Q: The target is GRAM domain-containing protein from Bacillus, and the binder is a nanobody. What are the two starting sequences, with each chain numbered straight through from its first residue?

A: The target, possibly one domain of a longer protein: MGLKEQAMKDFQEKISSTECIQGMITTYYEIQNGVSGLVGIANANSTPVKGILAYTEQQLLFYSEILGNLPISLQIPYYQINKIKETKHVFALFKTFPAIAVFHQEQEIFTTLGNEEEFIRLQAFFEKIKLISTN
The starting nanobody, which is the first parent: QVQLVESGGGLVQAGGSLRLSCAASGFTDRILAYYWYRQAPGKEREWVAAIAAESGTTRYADSVKGRFTISRDNAKNTVYLQMNSLKPEDTAVYYCNVITQTPSGGFLSYWGQGTQVTVSA

In silico complex, binder last:
Amino acid sequence: MGLKEQAMKDFQEKISSTECIQGMITTYYEIQNGVSGLVGIANANSTPVKGILAYTEQQLLFYSEILGNLPISLQIPYYQINKIKETKHVFALFKTFPAIAVFHQEQEIFTTLGNEEEFIRLQAFFEKIKLISTN
Amino acid sequence: QVQLVESGGGLVQAGGSLRLSCAASGFTDRILAYYWYRQAPGKEREWVAAIAAESGTTRYADSVKGRFTISRDNAKNTVYLQMNSLKPEDTAVYYCNVITQTPSGGFLSYWGQGTQVTVSA
């Protein structure tokens, strides 16, 4: 079963019976560094993981897998989102790429690793979310 | 405060063995997985091995399969890497990495400072 198929299965389990997936896009997600007592956040950055973003009438969803199918999934209702912002973000090996930051209780960073055409599509994906969430 | 402290590195002859340890303390979030990574001089950091915290499922990079074994001791909050049949190309700084899930559903990554492993011919 491919990543999109697993993502759709995960999303269907999480959305209500009246809710519909309105769009999906492939992107990369960066797990943020936590604060350590011995070593600061800047000690090392992880490589972003490839995953599937989707949106509905009510929420942003993300699905990926690490460690041989260990699920990483996010479910962020629009009412929990404080801000969605474009930024230039520093990734692994100090590479800087355009990214979209979604702020709720934590910051979630999505990128296309410098691919401009894919980033334009990611921007369009989030513009649709901004229009929905302003209602 | 969260801490990850690696130990057990050192100098060893090719064909020898070392056991690395990573002591994890101060975690309040749910630990999902423990990882070992390594970084040789002039190279990008590479994944070596991983273990899922709850299930104990393990995964290995192809370059270390059959030679390295990851394990954990939940009572001590410690993860181990047993490295057998060491080769000069295993020379690197080895890093412990922990992935957690926060109560809000987000994910965080924590890294140790690393321990040096040097394998002489």
The structures are computed, and so is every change in binding reported here, which comes from how a prediction model rates each variant's interface; nothing is measured.

Q: The first step changes a residue in CDR1, the first of the nanobody's three variable loops. Is it correct to say that Y35Q outperforms the parent in binding the target?

A: Incorrect; its predicted performance is on par, so the parent stays. Tyr35 lies against the target's Ile66 and Leu67. Gln35 has no steady contact with the target, and the nanobody's framework residue Gln3 also loses its touch on target Leu38. Since binding holds anyway, the Tyr35 contact probably contributes little.

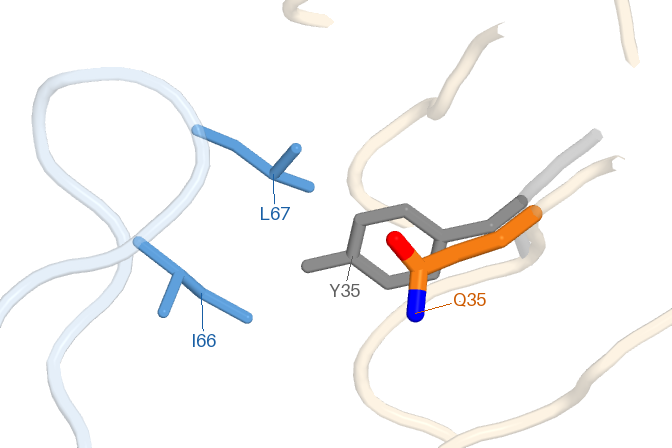
Y35Q with the target's Ile66 and Leu67; the old side chain is gray, the new one orange and the target's residues blue. Each close-up shows one of several predicted models, with close polar atoms joined by dashes; some don't hold up in repeat predictions, and the text doesn't count them.

Q: What consequence does T102N, in the long CDR3 loop, have for binding?

A: Binding is predicted to become weaker, and the parent is kept. Thr102 touches the target's Glu106 and hydrogen-bonds to it, and Asn102 does both as well. The listed losses are elsewhere: binder Gln3 leaves target Leu38, and binder Glu44 leaves target Leu93. The Gln3 contact also disappears with Y35Q, at no predicted cost, so the contacts don't fully explain this result.

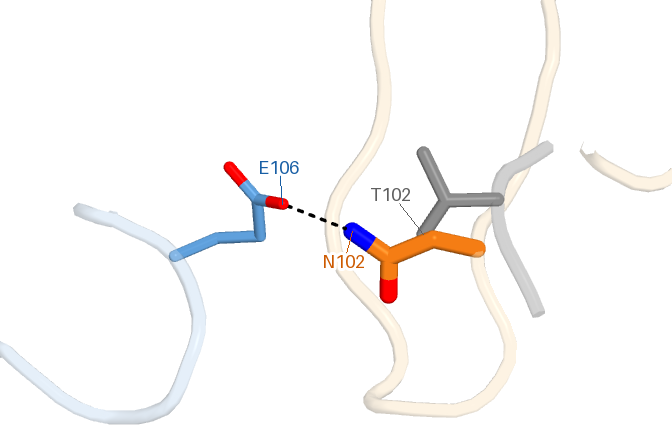
T102N beside the target's Glu106.

Q: Back in CDR1, does Y35W render the binder less effective?

A: No; it is predicted to be equally effective, and the parent doesn't change. Trp35 rests on the same two target residues as Tyr35, Ile66 and Leu67. One aromatic side chain replaces another and the contacts stay the same, which fits the flat result. Together with Y35Q, it suggests a position that tolerates quite different side chains.

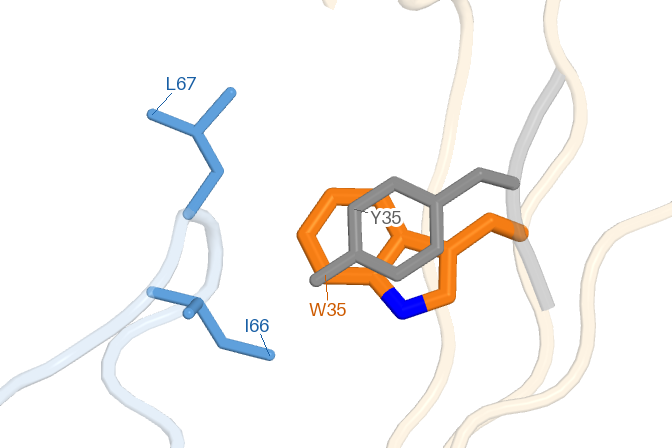
Y35W with the target's Ile66 and Leu67.

Q: What does S109Q, in CDR3, do to binding?

A: It strengthens binding in the prediction, and this variant becomes the new parent. Ser109 pairs backbone to backbone with the target's Gln32 and Gly34. Gln109 keeps that pairing, and its side chain adds a hydrogen bond to the backbone of target Ile31 and contacts with Ile31 and Asn33. The likely reason is that glutamine is longer than serine and still polar, so it can reach more of this loop. In the framework, binder Gln113 gains target Leu38 while Gln3 loses it.

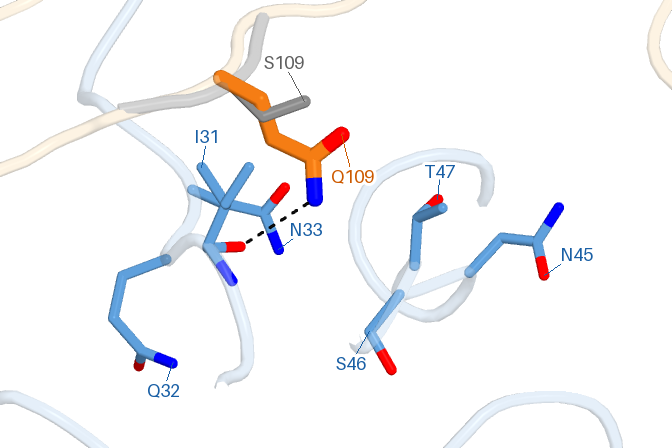
S109Q with the target's Ile31, Gln32, Asn33, Asn45, Ser46 and Thr47.

Q: Is it correct to say that S104T, also in CDR3, outperforms this new parent?

A: Incorrect; it is predicted to perform on par, so the S109Q parent stays. Ser104 touches target Gln105 and hydrogen-bonds to target Glu106. Thr104 keeps the hydrogen bond but loses the Gln105 contact, and binder Gln113 lets go of Leu38. Both side chains carry a hydroxyl, which may be why so little changes.

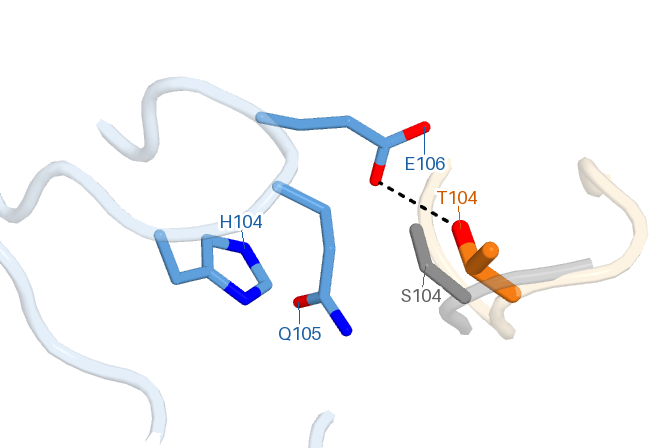
S104T with the target's His104, Gln105 and Glu106.

Q: The next step makes three edits at once: R59W in CDR2, with G106S and F107Y in CDR3. What consequence do they have for binding?

A: Binding is predicted to become stronger, and the triple variant becomes the parent. Arg59 only grazes target Gly68, whereas Trp59 sits firmly against it. Gly106 has no side chain to offer; Ser106 hydrogen-bonds to target His104 and Glu108 and touches Glu106. Tyr107 keeps Phe107's contacts with target Ile31, Ile72, Ser73 and Leu74 and adds a hydrogen bond to the backbone of Ser73.

One plausible reading is that added hydroxyls help by making polar contacts without giving up the aromatic ring at 107. But the edits arrive together, so none can be credited alone. Binder Val2 and Gln3 also gain contacts, while Ser104 loses its hydrogen bond to Glu106.

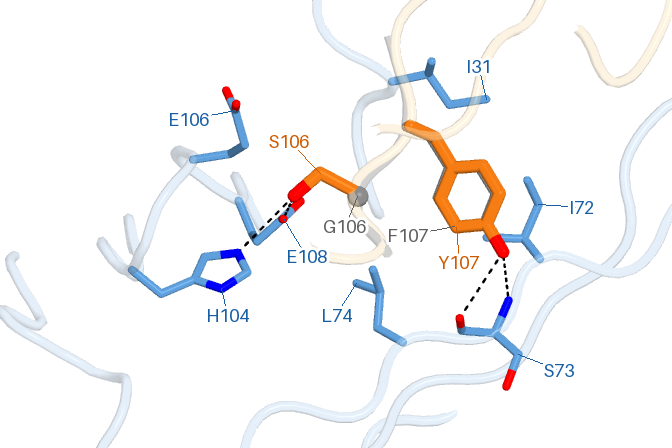
F107Y and G106S with the target's Ile31, Ile72, Ser73, Leu74, His104, Glu106 and Glu108.

Q: Does Y110W, near the end of CDR3, render the binder less effective?

A: No; it is predicted to be equally effective, and the triple variant remains the parent. Tyr110 and Trp110 both lie against the target's Gly34 and Val35. The only listed loss is binder Gln3's contact with target Gly37. Either large aromatic ring seems to suit this spot.

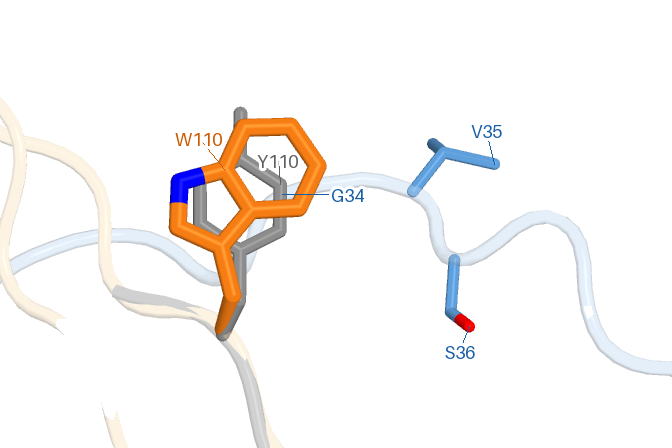
Y110W with the target's Gly34, Val35 and Ser36.

Q: What does L108K, two residues earlier in CDR3, do to binding?

A: Nothing notable; predicted binding holds steady and the parent stays. Leu108 rests on target Gln32 and Gly34. Lys108 keeps Gly34, drops Gln32 and forms a salt bridge with target Glu106, as opposite charges can. Elsewhere, Ser106 loses its hydrogen bond to His104 and Tyr110 loses Val35, while binder Arg45, Ile99 and Tyr107 each gain a contact. The gains and losses may roughly cancel.

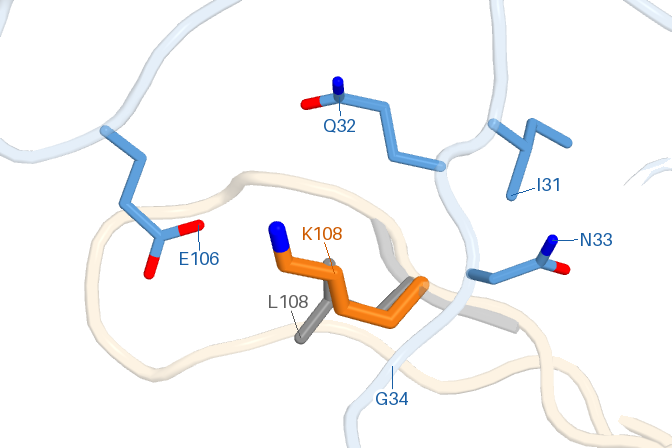
L108K with the target's Ile31, Gln32, Asn33, Gly34 and Glu106.

Q: Is it correct to say that W59H, in CDR2, outperforms the parent?

A: Correct; it is predicted to outperform it, and His59 is carried forward in the new parent. Trp59 leans on target Gly68. His59 instead touches target Leu67, and its side chain hydrogen-bonds to that residue's backbone. Binder Ala50 joins it on Leu67 and Ile99 meets Ile31, though Val2, Gln3 and Trp47 each lose a contact. A smaller, more polar ring probably suits this exposed stretch of backbone better than a bulky one.

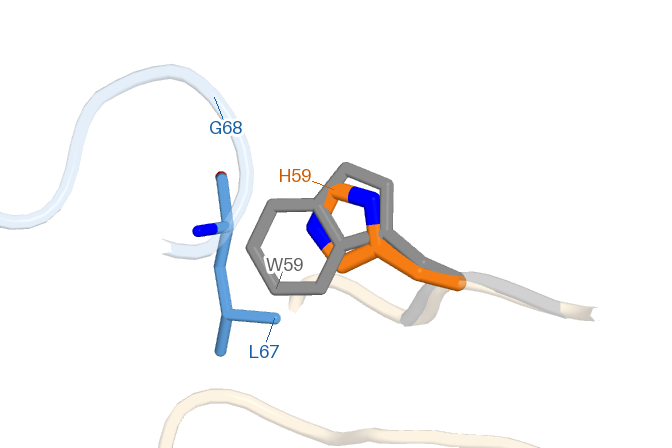
W59H with the target's Leu67 and Gly68, the old binder laid onto the new pose.

Q: Y110W can now be tried on the His59 parent. What consequence does it have there?

A: None; binding is predicted to be unchanged, and the parent keeps Tyr110. Both rings again cover target Gly34 and Val35, and binder Val2 gains a backbone hydrogen bond to target Ser36. The result matches the one in the earlier parent, which supports the view that the two aromatics are interchangeable here.

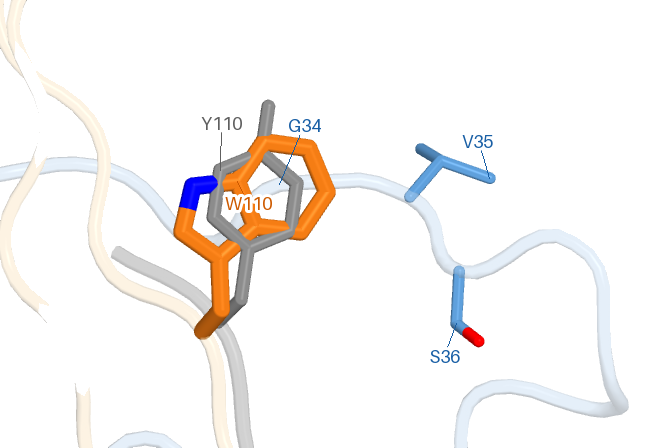
Y110W on the His59 parent, with the target's Gly34, Val35 and Ser36.

Q: Does S104I, in CDR3, render the binder less effective?

A: No; it is predicted to be equally effective, so the parent is unchanged. In this parent Ser104 touches only target Gln105. Ile104 touches Gln105 and Glu106, while Ser106 regains its hydrogen bond to His104 and Gln113 reaches target Ile41. The extra contacts bring no predicted gain, perhaps because a greasy side chain has little to offer a charged glutamate.

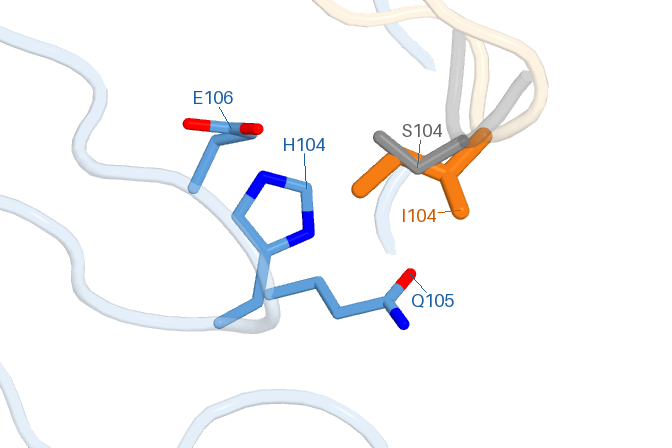
S104I with the target's His104, Gln105 and Glu106.

Q: What does G105S, the neighboring edit, do to binding?

A: Nothing notable; predicted binding holds steady and the parent stays. Gly105 comes only marginally near target Ser73 and Leu74, and Ser105 does no better. The small added side chain finds no new partner, which fits the lack of change.

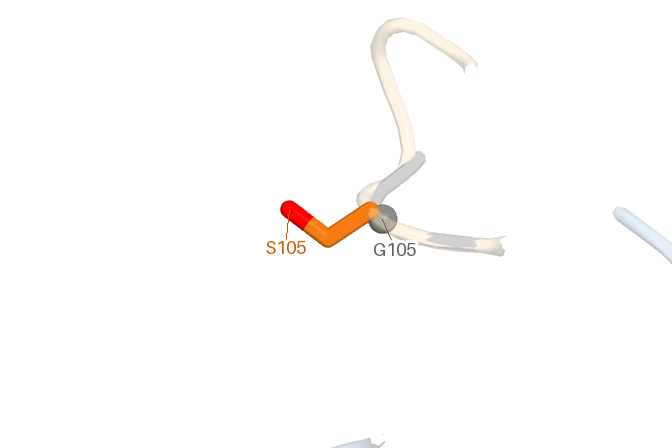
G105S, with no target residue close enough to be drawn.

Q: Is it correct to say that H59R, which puts arginine back in CDR2, outperforms the parent?

A: Incorrect; its predicted performance is on par, and the parent keeps His59. Arg59 now touches target Leu67 and hydrogen-bonds to its backbone, just as His59 does. Both side chains are polar and can hydrogen-bond, so the shared contact probably matters more than which of them makes it.

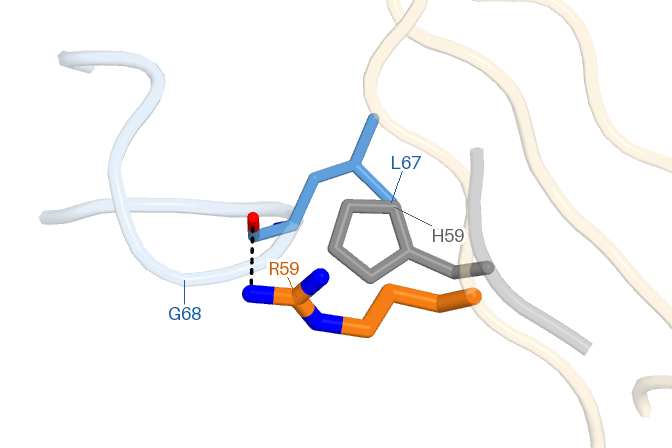
H59R with the target's Leu67 and Gly68.

Q: What consequence does I51S, also in CDR2, have for binding?

A: None; binding is predicted to be unchanged, and the parent stays. Ile51 and Ser51 both sit at the very edge of contact with target Leu67. Binder Ser106 regains its hydrogen bond to His104, without a predicted benefit. Position 51 seems too far from the target for this swap to matter much.

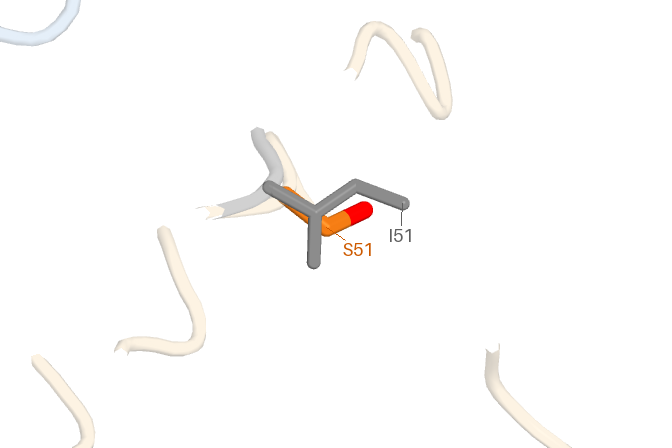
I51S, with no target residue close enough to be drawn.

Q: Does I99Y, at the start of CDR3, render the binder less effective?

A: Yes, it is predicted to be less effective, so the His59 parent stands. Ile99 touches target Ile31; Tyr99 touches Ile31, Ile66 and Leu70. Binder Ala33 and Tyr35 gain contacts too, but Ala50 and His59 both lose Leu67, including the His59 hydrogen bond. The larger side chain may cost more in CDR2 than it earns locally.

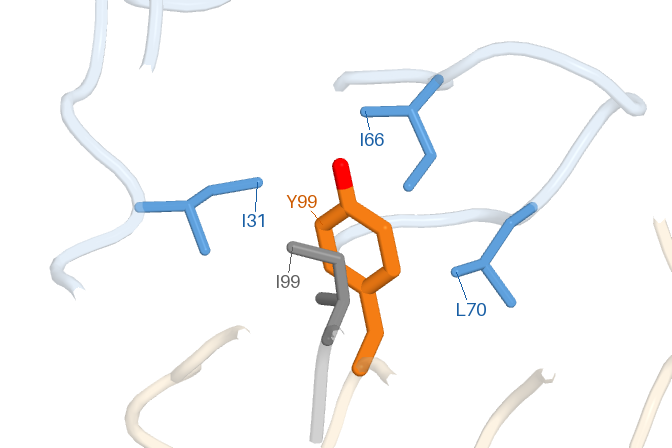
I99Y with the target's Ile31, Ile66 and Leu70.

Q: Which design is the overall best, then?

A: It is the parent that carries S109Q, G106S, F107Y and, at position 59, histidine in place of the original arginine. It is predicted to bind far better than the start, with a confidently modelled interface, though whether it really binds is unknown.
The best design: QVQLVESGGGLVQAGGSLRLSCAASGFTDRILAYYWYRQAPGKEREWVAAIAAESGTTHYADSVKGRFTISRDNAKNTVYLQMNSLKPEDTAVYYCNVITQTPSGSYLQYWGQGTQVTVSA

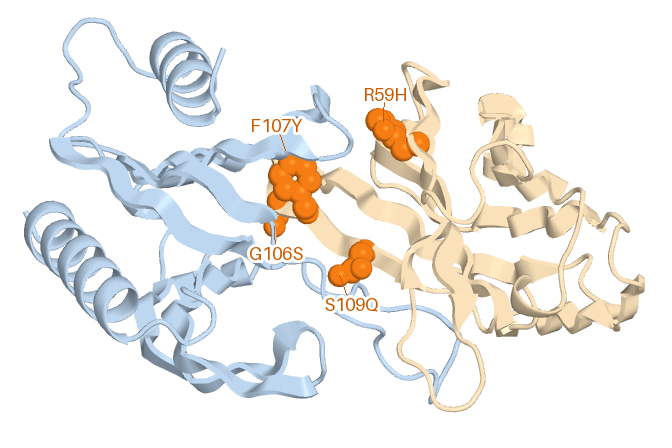
The whole final complex, with the target pale blue, the binder pale orange and the side chains that differ from the start as orange spheres.

Q: What does this target want from a binder?

A: The predictions favor a CDR3 that pairs with the target's 31–34 loop and fills the patch beside it. At 109, a long polar side chain that reaches Ile31 is favored over serine. At 107, an aromatic ring covers Ile31, Ile72 and Leu74; tyrosine's added hydrogen bond and Ser106's polar contacts look useful, but they are tested only together and alongside R59W. At 110, tyrosine and tryptophan serve equally well.

In CDR2, position 59 favors a polar side chain that hydrogen-bonds to the backbone of Leu67: histidine is predicted to beat tryptophan and to equal arginine. Positions 35, 51, 104, 105 and 108 tolerate the swaps tried, so they offer freedom rather than clear gains.

The predictions advise against tyrosine at 99, where the CDR2 contacts with Leu67 are lost, and against asparagine at 102, for reasons the contacts leave unclear. They also caution against counting contacts: several variants gain some and are predicted to bind no better.